# Side-chain swaps in a nanobody against a Campylobacterales iron transporter

The starting design is a nanobody (VHH) modelled against an iron transporter from Campylobacterales, of which the sequence here may be a single domain.

Target: MVTLADLKAGESVKIINVKADKDLKQRLGSFGVRKNSIVKVVNHSIAKSTIEIEVATTKIALRAQEAKEIEVEAL

Starting nanobody: EVQLVESGGGLVQTGGSLRLSCTASGSISNVKFMGWYRQVPGTQYELVAGILSYGRIFYEDSVKGRFTISRDNAKNTLYLQMNSLKPEDTGMYYCAGDFPGLPSFSWGQGTQVTVSS

Modelled complex:
């Protein structure tokens, strides 16, 4: 299964599942990261193990570990 | 840089219809995602409808059967036909697109839709 952590900067995808535990899922949802959200990877820093995404008008940074919990599909 | 300009908003009564337009300053032919978002001030932006790759279309559950999204590549324009409008549809409607080669989504300035009782 492809996850948000597998993407390069410039790629856009649709979220199909957020597997995170309850607390993380709620926090992600408060930023608009939920099933059917359209997100774009703005930056992916391997060295810092972080991925920055844009969802709606908001940019957020995720740890790679968190991004691995977010399953995606091509647009 | 691609600019998006929305139009077609206004004040209508419950049960009425509006057609929103979003004209891009560049070609939309190769854009894999274009969509309409709405926001009531103080709330999160909500994806209302989107056109994805291969003609796939997304509608938010509350608008299915009432709203129709379409695009005219020759005119570089995205449309949202809104029928059977309800007060709950009131909000600022924004057009967004994922134009190739740009680092972020392109967003319009929005057009107000107000549905009165």
């Amino acid at each position: 299964m492809v996850t948000l952590a597998d993407l390069k900067a410039g790629e856009s995808v649709k979220i199909i599942n957020v597997k995170a535990d309850k607390d993380l899922k709620q926090r992600l949802g408060s930023f608009g990261v939920r099933k059917n959200s359209i997100v774009k990877v703005v930056n992916h820093s391997i060295a810092k193990s972080t991925i920055e995404i844009e969802v709606a008008t908001t940019k957020i940074a995720l740890r790679a570990q968190e991004a691995k919990e977010i399953e995606v599909e091509a647009l | 840089e691609v600019q998006l300009v929305e139009s077609g908003g206004g004040l209508v009564q419950t049960g009425g219809s509006l057609r929103l337009s979003c004209t891009a300053s560049g070609s939309i032919s190769n854009v894999k995602f274009m969509g309409w978002y709405r926001q009531v001030p103080g709330t999160q932006y909500e994806l209302v409808a989107g056109i994805l790759s291969y003609g796939r279309i997304f509608y938010e559950d509350s608008v299915k059967g009432r709203f129709t999204i379409s695009r005219d590549n020759a005119k570089n324009t995205l449309y949202l036909q809104m029928n059977s409008l309800k007060p709950e549809d009131t909000g600022m409607y924004y057009c967004a697109g994922d134009f190739p080669g740009l680092p972020s989504f392109s967003w319009g300035q929005g057009t107000q839709v107000t549905v009165s009782s």

Residues are numbered sequentially along each chain, not by an antibody scheme. All structures and binding effects described here come from computation rather than measurement.

The nanobody sits mainly on the target's strands and loops. In CDR3, D98 forms a salt bridge with target K40, while F105 rests on target I38, V39, K40 and E54. F33 of CDR1 also meets target I38. In CDR2, L52 and S53 contact the target's last residue, L75, and R56 pairs with target E73 while lying near the like-charged K14. Framework residues Y37, Y45 and W107 cover the target loop around A56 and T57.

Each mutant is made from, and compared with, the best design so far, called the reference.

## 1. F58Q

Swapping F58 in CDR2 for glutamine makes predicted binding stronger. The phenylalanine lies against target N36, whereas the glutamine hydrogen-bonds to that residue's backbone and to target K14. An amide can both donate and accept hydrogen bonds, which probably suits this polar spot better than a hydrocarbon ring. F58Q is carried forward in the reference.

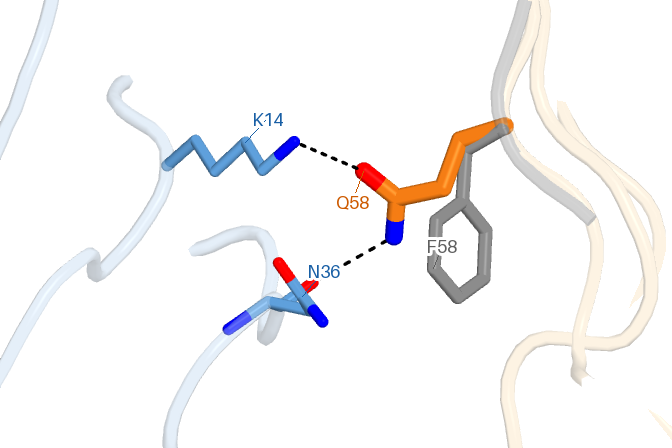
F58Q beside target K14 and N36, with the old side chain in gray, the new one in orange and target residues in blue. Here and below, any dashes link polar atoms that lie close in one sampled model; the discussion ignores those that don't recur across predictions.

## 2. L52F

With phenylalanine in place of L52 in CDR2, predicted binding is weaker. The ring keeps leucine's contact with target L75 and also reaches I38. However, binder R56 loses its salt bridge to target E73 and its hydrogen bond to the A74 backbone, and sits close to the positive K14. That disturbance may outweigh the added packing, and L52 stays.

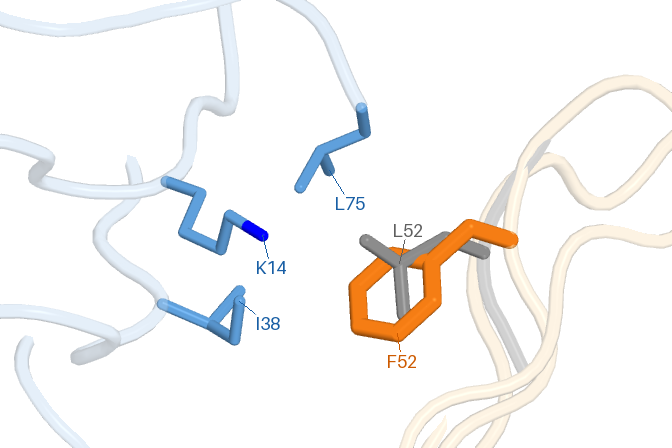
L52F with target K14, I38 and L75.

## 3. Q58S

Shortening the binder's new Q58 to serine leaves predicted binding much weaker. The hydrogen bonds to target K14 and the N36 backbone disappear, and serine only grazes K14. Polarity alone seems insufficient here, since the side chain also has to span the gap. The reference keeps Q58.

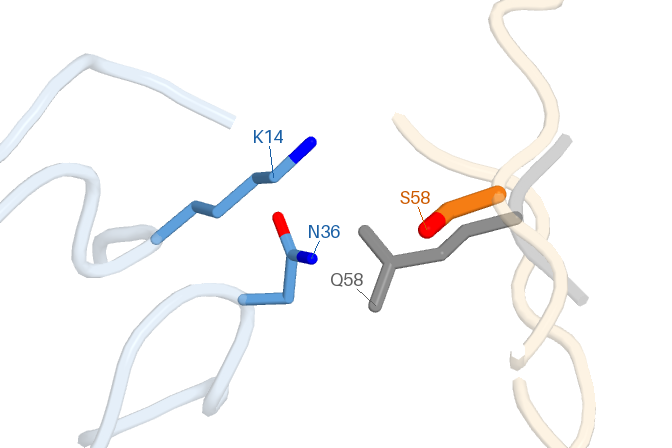
Q58S with target K14 and N36.

## 4. L52Y

Tyrosine at binder position 52 gives much weaker predicted binding. Like phenylalanine, it lies against target I38 as well as L75, and binder R56 again ends up near target K14, this time losing its hydrogen bond to the L75 backbone. Both aromatic swaps suggest that a bulky ring here unsettles the neighbouring CDR2 contacts, although those contacts do not explain why tyrosine costs more. Leucine is retained.

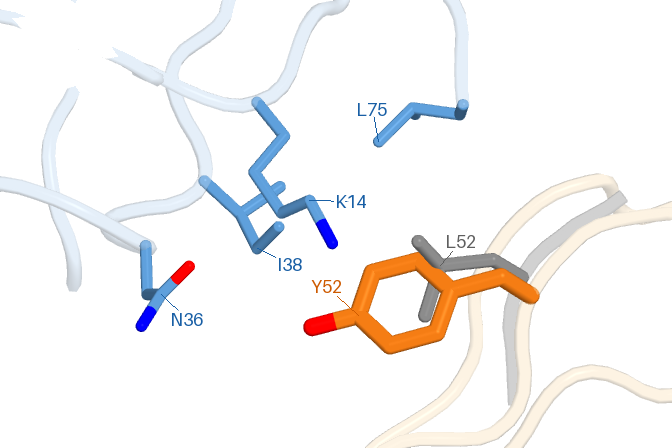
L52Y among target K14, N36, I38 and L75.

## 5. F105N

Predicted binding is much weaker when F105 in CDR3 becomes asparagine. Its backbone hydrogen bond to target E54 survives, but the ring's packing across target I38, V39, K40 and E54 is gone. Hydrogen bonds from binder Q44 to target R34 and from binder W107 to target E54 are also lost. A small polar side chain probably cannot cover this strand surface, so F105 remains.

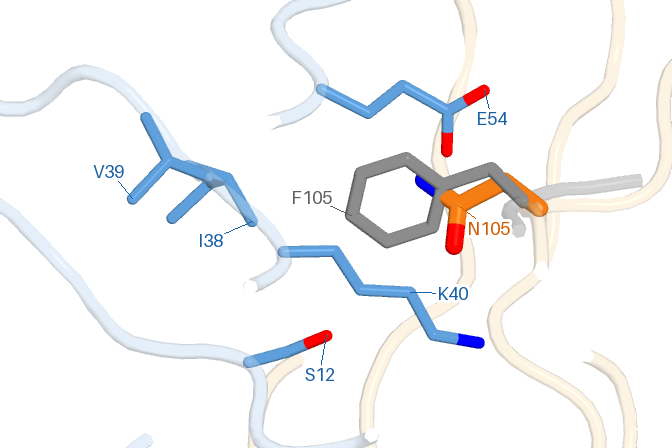
F105N with target S12, I38, V39, K40 and E54.

## 6. S104H

Replacing S104 in CDR3 with histidine leaves predicted binding about the same. In the current reference, serine only brushes target K40, E54 and K59. Histidine brushes these and V42 without settling against any of them, so its extra size appears to add little. The swap is not kept.

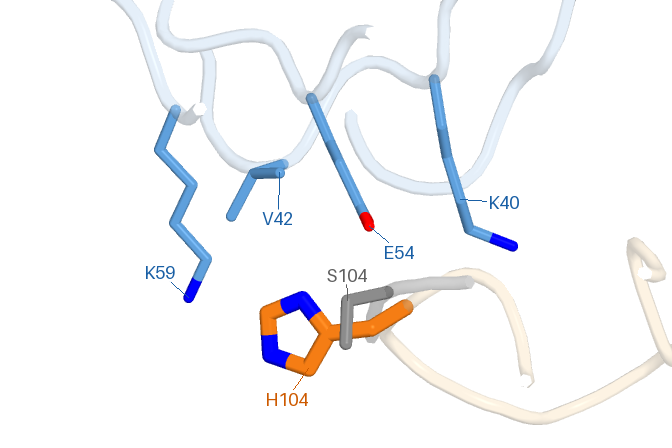
S104H near target K40, V42, E54 and K59.

## 7. D98E

Lengthening D98 in CDR3 to glutamate results in weaker predicted binding. The salt bridge to target K40 persists, but the hydrogen bond to target S12 gives way to simple packing. Elsewhere, binder W107 loses its hydrogen bond to target E54, and binder Y37 its contact with target A56. With the charge unchanged, the likely cause is that the extra methylene places the carboxylate less well. D98 stays.

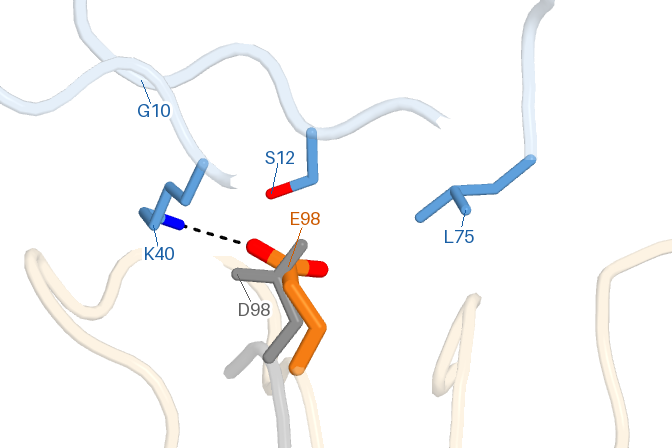
D98E with target G10, S12, K40 and L75.

## 8. L102Q

The CDR3 swap L102Q makes no appreciable difference to predicted binding. Either residue hydrogen-bonds to target K40 through its own backbone. A main-chain contact need not depend on the side chain, which may be why a hydrophobic and a polar residue fare alike. The reference retains L102.

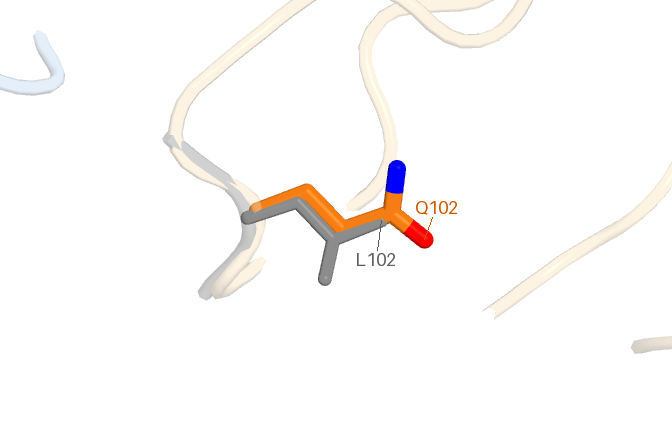
L102Q, with no target residue close enough to be drawn.

## 9. P103A

Alanine in place of P103, also in CDR3, leaves predicted binding essentially unchanged. Both residues make only glancing contact with target K40 and V42. The adjacent binder S104 gains a hydrogen bond to target K59, without evident benefit. Proline's constraint on the backbone seems dispensable, but the swap is not carried forward.

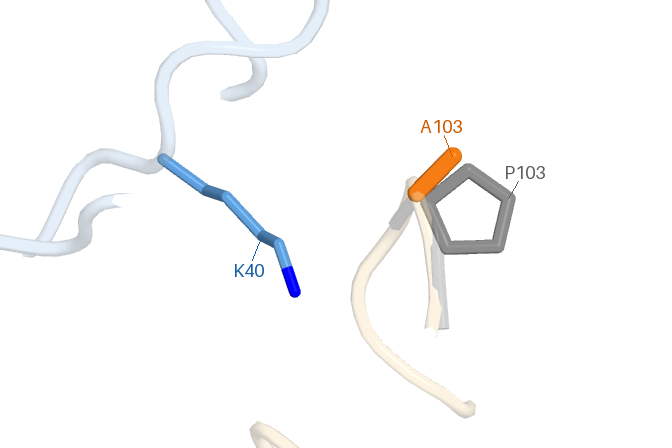
P103A next to target K40.

## 10. S104F

Putting phenylalanine at binder position 104 yields stronger predicted binding. Where serine hardly reaches the target, the ring settles against target V42 and K59. Lysine has a long hydrocarbon stem below its charged tip, and together with valine it can offer a nonpolar surface. Since the more polar histidine makes no difference, the gain plausibly comes from hydrophobic packing rather than from just any ring. S104F joins F58Q in the reference.

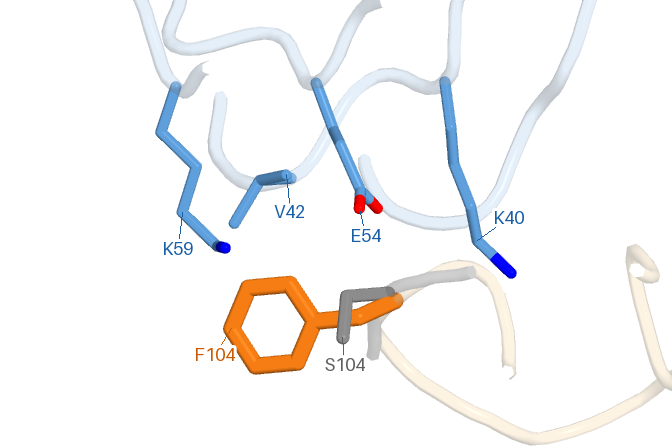
S104F near target K40, V42, E54 and K59.

## 11. D98G

Predicted binding becomes much weaker with glycine at binder position 98. The salt bridge to target K40 and the hydrogen bond to target S12 both vanish, and glycine makes no lasting contact of its own. Set beside the milder loss with glutamate, this suggests that the charge pair matters, although glycine may also loosen the loop. Aspartate is kept.

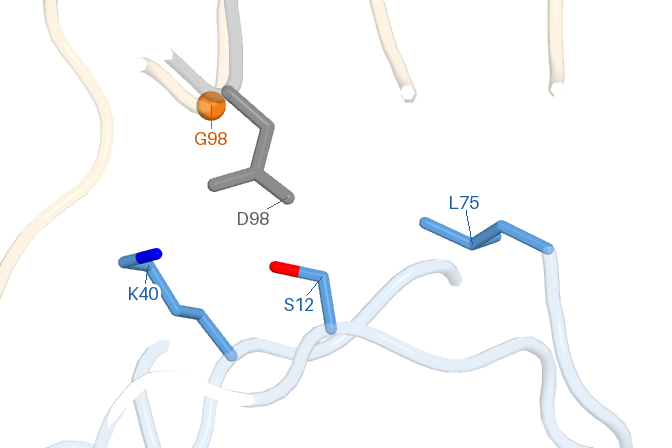
D98G with target S12, K40 and L75.

## 12. F33V

Changing F33 in CDR1 to valine makes predicted binding much weaker. Valine still touches target I38 and adds L75, so its own contacts do not explain the loss. One clue is that binder F105 no longer rests on target V39. The F33 ring may fill space that helps seat CDR3, and it stays in the reference.

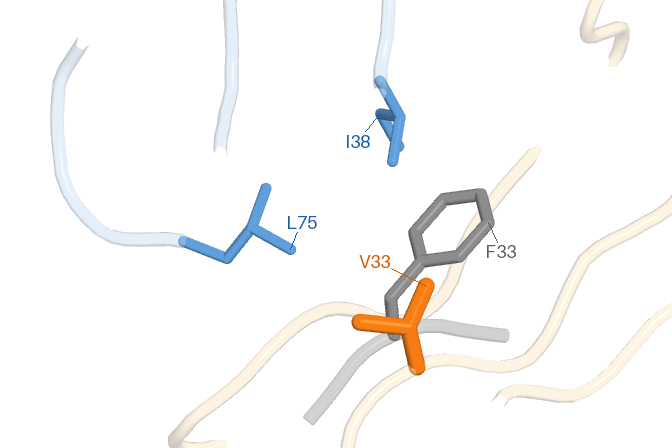
F33V beside target I38 and L75.

## 13. F33I

The somewhat larger isoleucine at binder position 33 also gives much weaker predicted binding. It meets target L75 instead of I38, and binder F105 again loses target V39. Valine and isoleucine are both hydrophobic but branch close to the backbone, so the position seems to need phenylalanine's size or flat shape. The reference is unchanged.

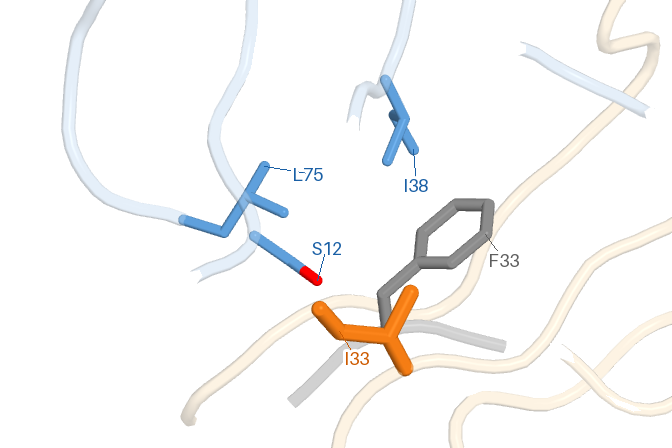
F33I with target S12, I38 and L75.

## 14. D98H

When histidine replaces binder D98, predicted binding is much weaker. Histidine lies against target S12 and K40 and hydrogen-bonds to them and to the G10 backbone, but it forms no salt bridge. These contacts apparently cannot substitute for a negative charge facing the lysine, a reminder that a busier interface need not be a better one. D98 remains.

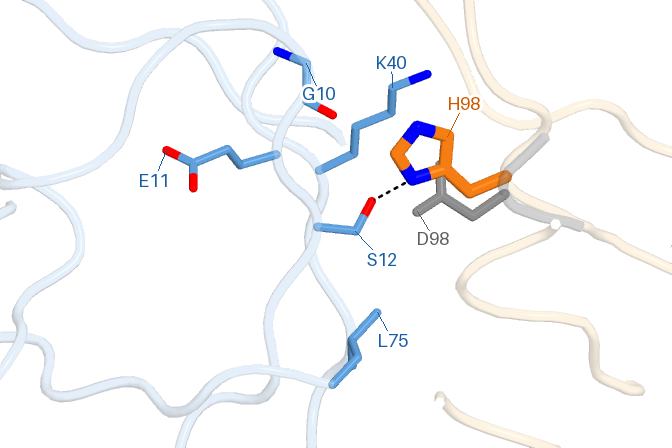
D98H among target G10, E11, S12, K40 and L75.

## 15. F105I

Swapping binder F105 for isoleucine leads to weaker predicted binding. Packing against target K40 and E54 remains, as does the backbone hydrogen bond to E54, but contact with target V39 is lost. The penalty is milder than asparagine's against the earlier reference, consistent with a smaller hydrophobic group doing part of the ring's job. The swap is dropped.

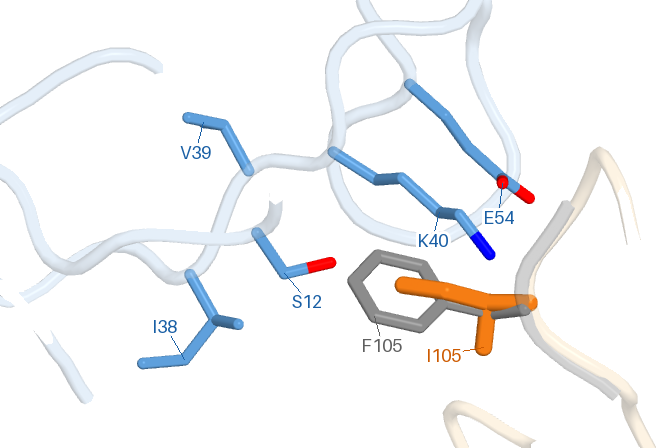
F105I with target S12, I38, V39, K40 and E54.

## 16. F105L

With leucine at binder position 105, predicted binding is again weaker. Leucine keeps the packing and backbone hydrogen bond with target E54 but no longer rests on V39 or K40. All the swaps here point to the breadth of the phenylalanine ring as the useful feature, and F105 is retained.

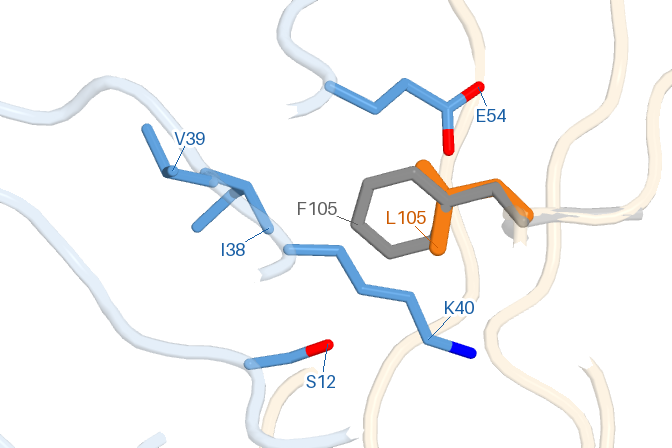
F105L with target S12, I38, V39, K40 and E54.

## The final design

The best design overall is F58Q/S104F. Its predicted binding is much stronger than that of the starting nanobody, and its interface is modelled with moderate confidence.

Final nanobody: EVQLVESGGGLVQTGGSLRLSCTASGSISNVKFMGWYRQVPGTQYELVAGILSYGRIQYEDSVKGRFTISRDNAKNTLYLQMNSLKPEDTGMYYCAGDFPGLPFFSWGQGTQVTVSS

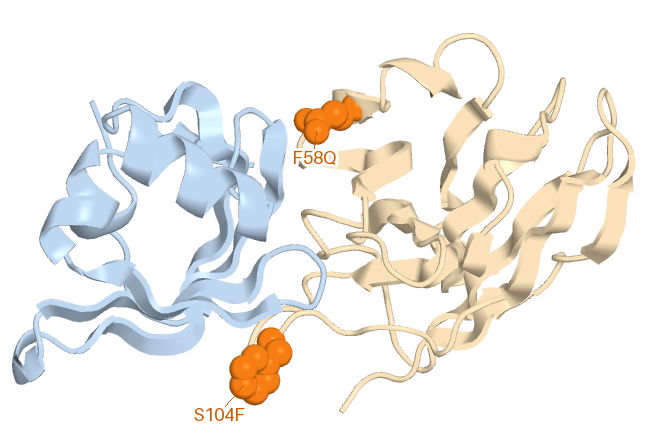
The whole final complex, with the target in pale blue, the binder in pale orange and the side chains changed by F58Q/S104F as orange spheres.

## What this target wants from a binder

The predictions favor phenylalanines over the target's strands: binder F33 on target I38, F104 on target V42 and K59, and F105 across target V39, K40 and E54. They also favor polar side chains of matching length and charge, with aspartate at binder position 98 for target S12 and K40, and glutamine at 58 for target K14 and the N36 backbone. At binder position 52 they prefer leucine, probably because it leaves R56's contacts undisturbed.

They argue against aromatic rings at 52, smaller side chains at 33 or 105, serine at 58, and lengthening or, above all, removing the acid at 98. Binder positions 102 and 103 tolerate the single swap tried at each, so their side chains appear to carry little of the modelled interface.